Nanobody mutations against an Omphalotaceae ester cyclase

A tyrosine on one of the helices of this Omphalotaceae ester cyclase sits among charged residues, with strands and loops nearby, and the starting nanobody covers it mainly with CDR1 and CDR2. All the structures and outcomes below are computed, from predicted complexes judged at their interface, and none is measured.

Target sequence: MDTTALEAHYRRYISYLNGKKVHDLGDFVHEELIYNGKSMTRDDYQNYIADDFERIPDLYFDIHHLVASGNLVACRIEFNCTPSKEFRGHSPNGKKISFVEHVFYRFDESGRIREVWSLLDDPAIAAQMAS

Starting nanobody: QVQLQESGGGLVQAGGSLRLSCAASGTVKNILFLGWYRQAPGKERELVAGIDMLFNTKYADSVKSRFTISRDNAKNTVYLQMNSLKPEDTAVYYCAARVSGEKTYKYWGQGTQVTVSS

A model of the two together, with the target as the first chain:
């Protein structure tokens, strides 16, 4: 898959997340993947995402920077959302919070994610949920 | 295979505190969820607290604000800080792990007794 096709494919994947089609990721996620060094099935991965939408009903993946090279995608995603349940160990306070994710994805030849490296701005989340 | 070993149980007076620890060993890269369950005499085993690999937490209503779950990934250890203990918290506390591909907690420790006297 060339770079332009991979970028379009990745934006389609994000559109599935934002459309809450989180149990229909078979075209985007391999049956088995590695997430931050942990082994996962596609079902595990889908359930983690579904749980985040339960914690944060207004969760929206807003792509700010997207780079594709070879079989890799790197993305900066911005979130502006209101947690309604405990999120990353912090109790909800009713406030809308803003934070970013920097994430790398490795895709296989069929366009399915095989590995994810994700970092969230946990200090920003903690500061905004502290009060 | 995952092995879980609890420690930190004991006898404490009501209003007191205890900290439970659970060390995980074996195929720890497969662990997605770690949790604490408890079973009082004559009752079914119930979830007390859980923590996932992204540090999201879940608590039983009966322990919210009194108990805190945490994990140390470097030591492959999960903790349960139990404050403001009540006689109703008396139970055997079990550490549990849910691994990749499983829908339920498959691995369990031997349990540690917590007894809260009035």
């Amino acid at each position: 898959m060339d770079t332009t096709a991979l970028e379009a494919h990745y934006r389609r994947y994000i559109s599935y997340l934002n459309g809450k089609k989180v149990h229909d990721l078979g075209d985007f996620v391999h049956e088995e993947l590695i997430y931050n060094g942990k082994s996962m099935t596609r079902d595990d991965y889908q359930n983690y995402i579904a749980d985040d939408f339960e914690r944060i009903p207004d969760l929206y993946f807003d792509i700010h920077h997207l780079v594709a090279s070879g079989n890799l995608v790197a993305c900066r995603i911005e979130f502006n959302c209101t947690p309604s349940k405990e999120f990353r160990g912090h109790s909800p306070n009713g406030k809308k919070i803003s934070f970013v994710e920097h994430v790398f994805y490795r895709f296989d030849e069929s366009g399915r994610i095989r590995e994810v490296w994700s970092l969230l701005d946990d200090p920003a989340i903690a500061a905004q949920m502290a009060s | 295979q995952v092995q879980l070993q609890e420690s930190g149980g004991g006898l404490v007076q009501a209003g007191g505190s205890l900290r439970l620890s659970c060390a995980a060993s074996g195929t720890v890269k497969n662990i997605l969820f770690l949790g604490w369950y408890r079973q009082a005499p004559g009752k079914e085993r119930e979830l007390v607290a859980g923590i996932d690999m992204l540090f999201n937490t879940k608590y039983a209503d009966s322990v919210k604000s009194r108990f805190t779950i945490s994990r140390d990934n470097a030591k492959n250890t999960v903790y349960l800080q139990m404050n403001s203990l009540k006689p109703e918290d008396t139970a055997v506390y079990y550490c549990a792990a849910r691994v990749s591909g499983e829908k339920t907690y498959k691995y369990w420790g031997q349990g540690t007794q917590v007894t809260v006297s009035s």

Numbering runs sequentially along each chain, not by an antibody scheme. Each design is compared with the parent sequence, meaning the best one so far.

1. The first design is K29N+D52Y. Binder Lys29 in CDR1 makes a backbone-to-backbone hydrogen bond with target Ser39, while binder Asp52 in CDR2 rests against target Tyr48 and forms a salt bridge with Arg55. The binder bearing this pair is predicted to stick to the target far worse than the parent sequence. No reliable binding position emerges. Trading a small carboxylate for a neutral ring could cost the salt bridge, but the two mutations cannot be separated here.

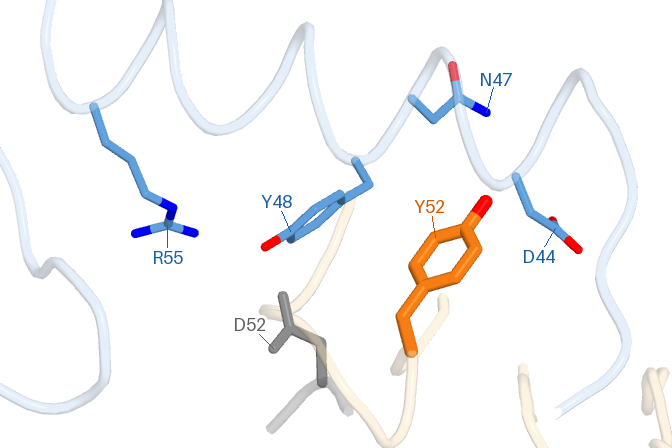
D52Y with target Asp44, Asn47, Tyr48 and Arg55, showing the old side chain in gray, the new one in orange and the target's residues in blue. Throughout, dashed lines are the polar contacts of just the one model drawn; the description keeps to bonds found in a majority of the models.

2. D52Y+G101L changes the same aspartate along with binder Gly101 in CDR3, whose backbone hydrogen-bonds to target Asp44. It yields a binder expected to grip the target much less firmly than the parent sequence. The model cannot place it with confidence. Suspicion falls on the recurring D52Y, although leucine could also restrict a backbone that glycine leaves flexible.

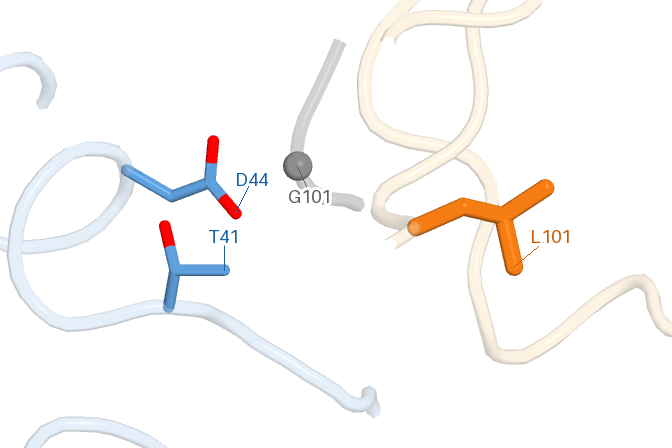
G101L laid onto the earlier design's pose, with target Thr41 and Asp44.

3. D52W changes only the binder aspartate that meets target Tyr48 and Arg55. This binder should bind far less avidly than the parent sequence, and its position on the target is uncertain. One mutation here is therefore enough for a large predicted loss. Tryptophan can in principle stack on tyrosine or arginine, but that apparently does not replace a compact negative charge.

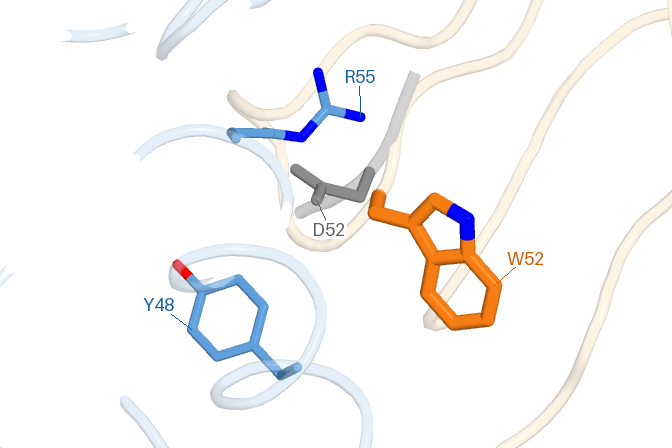
D52W with target Tyr48 and Arg55.

4. D52N+S100E removes the charge from the binder's salt-bridging Asp52 and adds one at CDR3 Ser100, which only grazes target Ser39, Met40 and Asp44. The variant shows much poorer predicted binding, with no dependable docked structure. Asparagine is about the size of aspartate, which hints that charge matters at 52. However, the new glutamate could also be repelled by target Asp44.

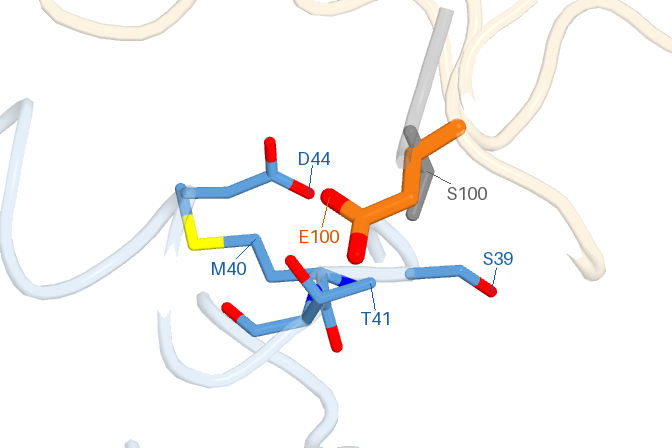
S100E laid onto the earlier design's pose, with target Ser39, Met40, Thr41 and Asp44.

5. L32F+L54V alters two binder leucines. Leu32 in CDR1 lies against target Met40, Asp44 and Tyr48, with a backbone hydrogen bond to Tyr48. Leu54 in CDR2 contacts target Tyr35 and Tyr48 and has a backbone hydrogen bond to Arg88. The computed outcome is a strongly destabilized complex, whose arrangement is left unresolved. Both replacements are hydrophobic, so shape is the likely problem: phenylalanine may be too bulky, valine too short, or both.

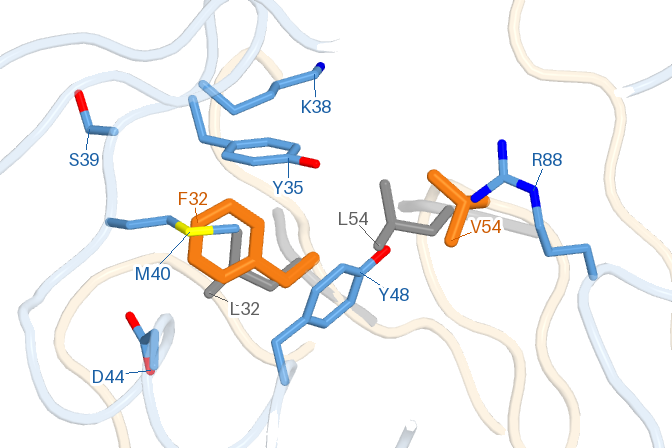
L32F+L54V with target Tyr35, Lys38, Ser39, Met40, Asp44, Tyr48 and Arg88.

6. M53Q replaces the binder's CDR2 methionine, which nestles among target Tyr35, Lys38, Met40 and Tyr48 and makes a backbone hydrogen bond to Tyr48. Relative to the parent sequence, it seems in the model to strongly disfavor complex formation. No trustworthy contacts can be read. Glutamine has a similar reach, so the likely cost is placing a polar amide in largely nonpolar surroundings.

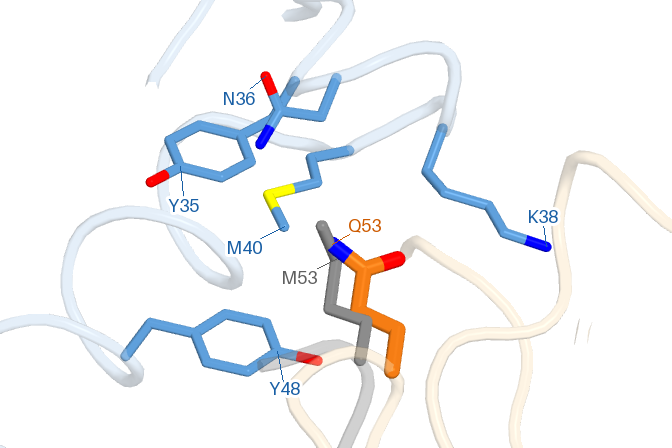
M53Q with target Tyr35, Asn36, Lys38, Met40 and Tyr48.

7. L32I swaps the binder leucine beside target Met40, Asp44 and Tyr48 for its isomer. The binder bearing it is predicted to stick far worse than the parent sequence, and finds no convincing placement. Only the branching changes, moving closer to the backbone. Together with design 5, this suggests a position that needs leucine's particular shape as well as its hydrophobicity.

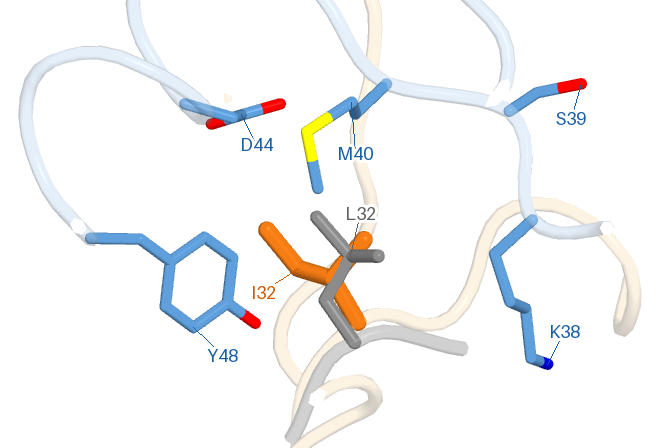
L32I with target Lys38, Ser39, Met40, Asp44 and Tyr48.

8. V28F+K29W puts aromatic rings on two CDR1 residues that hydrogen-bond through their backbones, binder Val28 to target Lys38 and binder Lys29 to target Ser39. The resulting binder is expected to grip much less firmly than the parent sequence. The modelled complex is too uncertain to interpret. Either ring might keep the loop from lying close along the target strand.

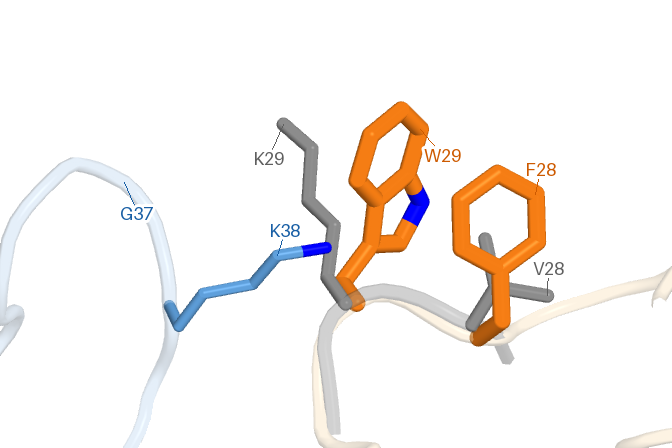
V28F+K29W with target Gly37 and Lys38.

9. N56H+Y59V changes two CDR2 residues. Binder Asn56 touches target Arg55 and Arg88 and hydrogen-bonds to the Arg88 backbone, while binder Tyr59 leans on target Glu86. This binder should bind less avidly than the parent sequence. His56 keeps the asparagine's contacts, adds a hydrogen bond to Arg55 and reaches Phe87, and binder Thr57 gains a backbone hydrogen bond to Glu86. But Val59 has no lasting contact, binder Leu54 loses Tyr35 and its bond to Arg88, and binder Phe55 loses its backbone bond to Gly89. The local gains appear to be outweighed by losses along the loop.

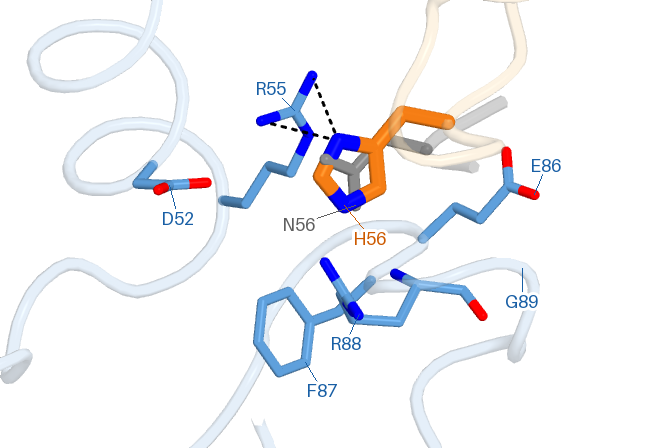
N56H with target Asp52, Arg55, Glu86, Phe87, Arg88 and Gly89.

10. S100R puts a long, positive side chain where binder Ser100 brushes target Ser39, Met40 and Asp44. The variant shows much poorer computed binding and no credible binding mode. The nearby Asp44 might look like a salt-bridge partner, yet both charges tried at 100 appear in heavily penalized designs. Limited room would fit both results, though only the arginine is tested alone.

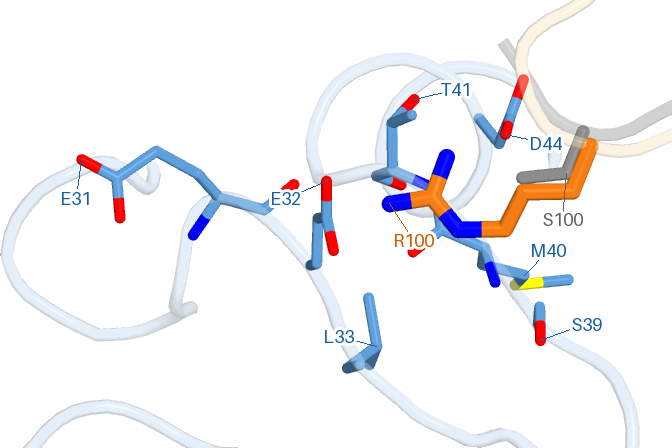
S100R laid onto the earlier design's pose, with target Glu31, Glu32, Leu33, Ser39, Met40, Thr41 and Asp44.

11. F55V shrinks binder Phe55 in CDR2, whose contact is a backbone-to-backbone hydrogen bond with target Gly89. The predicted outcome is a less stable complex. Val55 only skims Arg88 and Gly89, and the hydrogen bond is gone. Binder Phe33 also loses target Tyr48, Asn56 no longer rests against Arg88, and Tyr59 leaves Glu86. Valine branches next to the backbone and may bias the loop toward a less suitable shape.

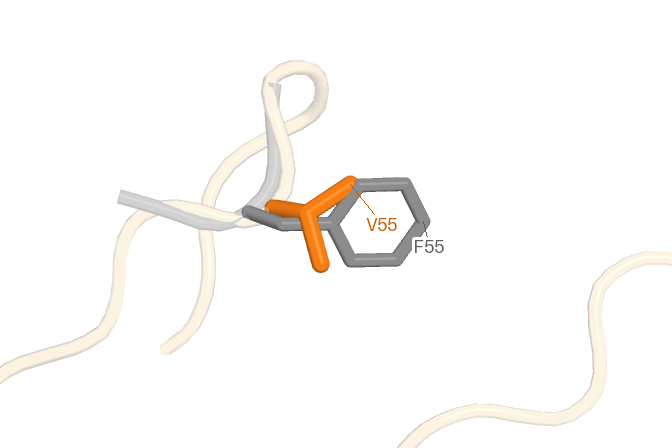
V55 in place of Phe55 (F55V), with no target residue close enough to be drawn.

12. V28T exchanges a methyl for a hydroxyl at binder Val28, whose backbone hydrogen-bonds to target Lys38. Relative to the parent sequence, it seems in the model to favor complex formation. Thr28 keeps the same bond, and binder Tyr59 loses its contact with Glu86, so the contacts do not explain the gain. A polar group may simply suit this spot better. V28T is carried into the parent sequence.

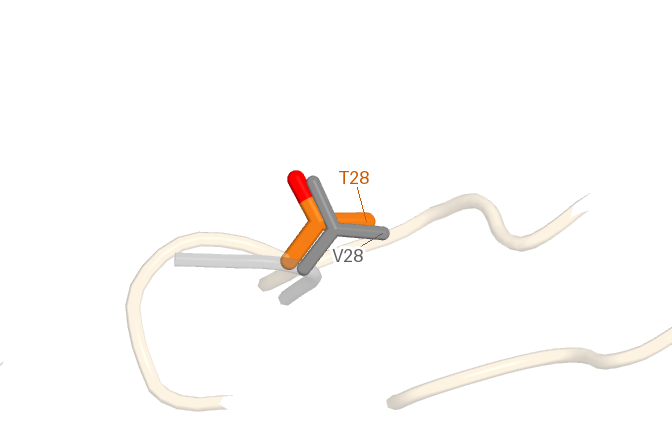
V28T, with no target residue close enough to be drawn.

13. K29N+N30R changes binder Lys29, backbone-bonded to target Ser39, and binder Asn30, which has only a glancing contact with that serine. The binder bearing them is predicted to stick better than the parent sequence. Asn29 keeps the backbone bond and adds another hydrogen bond to Ser39, while Arg30 stays marginal. The added bond is a plausible reason, though neither mutation is tested alone. The result also points to D52Y as the trouble in design 1. Both K29N and N30R are kept.

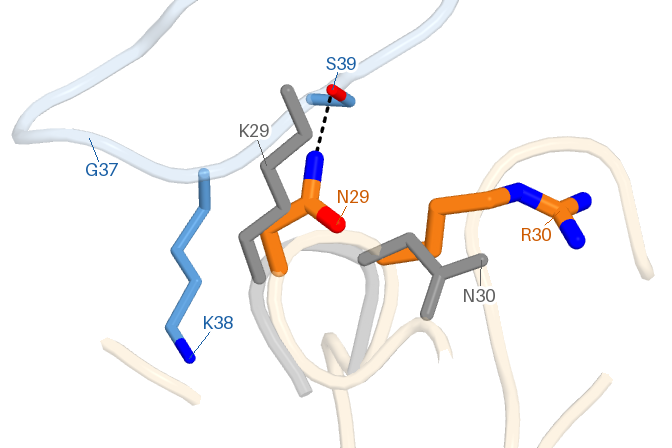
K29N+N30R with target Gly37, Lys38 and Ser39.

14. D52I+F55Y replaces binder Asp52, still against target Tyr48 and paired with Arg55, and binder Phe55, which in the current parent sequence only skims target Arg88 and Gly89. It yields a binder expected to grip far less firmly. Tyr55 settles against Arg88 and binder Leu54 gains Lys38, but Ile52 hardly reaches Arg55. Binder residues 32, 33 and 52 all lose hold of Tyr48. Losing the salt bridge probably loosens this central patch, in line with the other designs lacking Asp52, although F55Y may contribute.

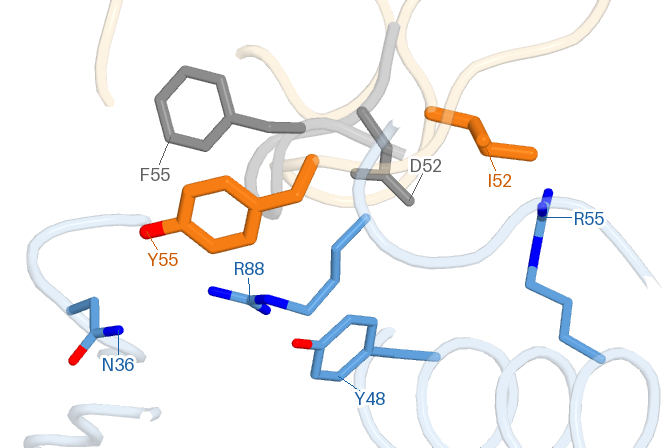
D52I+F55Y with target Asn36, Tyr48, Arg55 and Arg88.

15. L34N+F55G changes binder Leu34 in CDR1, which has no consistent target contact, and strips the side chain from binder Phe55, lightly touching target Arg88 and Gly89. This binder should bind more avidly than the parent sequence. Gly55 restores the backbone bond to Gly89, and Asn34 makes no lasting contact. Binder framework Arg71 is also no longer close to the like charge of target Lys38. Glycine may permit a backbone shape that valine and the aromatics reach less easily, but an indirect effect of L34N cannot be excluded. Both mutations are kept.

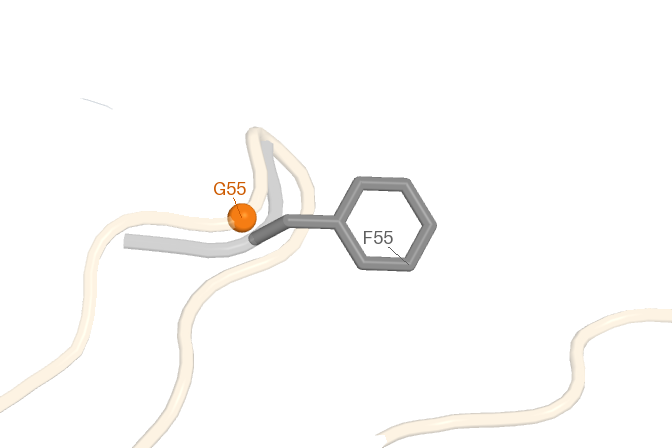
F55G, with no target residue close enough to be drawn.

The best design overall is V28T+K29N+N30R+L34N+F55G. It is predicted to bind far better than the starting nanobody, with a confidently modelled interface.

Final sequence: QVQLQESGGGLVQAGGSLRLSCAASGTTNRILFNGWYRQAPGKERELVAGIDMLGNTKYADSVKSRFTISRDNAKNTVYLQMNSLKPEDTAVYYCAARVSGEKTYKYWGQGTQVTVSS

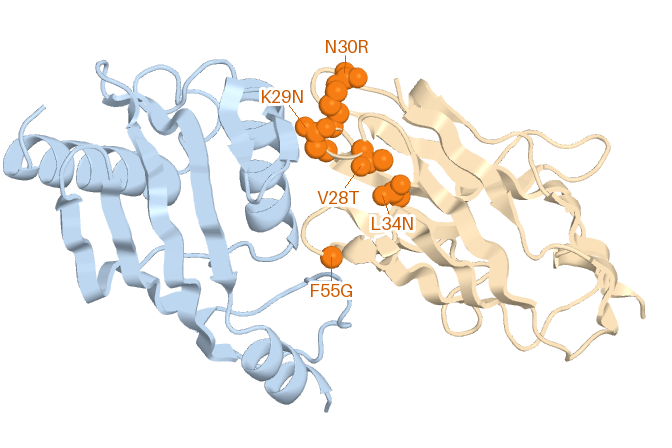
The whole final complex, with the target in pale blue, the binder in pale orange and the side chains that differ from the start as orange spheres.

The predictions favor keeping the cluster of binder Leu32, Phe33, Asp52, Met53 and Leu54 around target Tyr48. That means leucine's shape at 32, a flexible nonpolar side chain at 53 for the patch around target Tyr35 and Met40, and a small negative one at 52 for target Arg55. The evidence for Phe33 and Leu54 is weaker, since neither is mutated alone.

At the edges, the models favor small polar residues at binder 28 and 29 along target Lys38 and Ser39, and glycine at 55 facing target Gly89, though 29 and 55 improve only in paired changes. Binder Asn56 and Thr57 hold target Arg88 and Glu86. In CDR3, Gly101 hydrogen-bonds to target Asp44, and Lys103 forms a salt bridge with Asp43 in the final model. The predictions argue against removing the charge at 52, reshaping 32, making 53 polar, putting valine at 55, or adding bulk at 100 or at 28 and 29 together.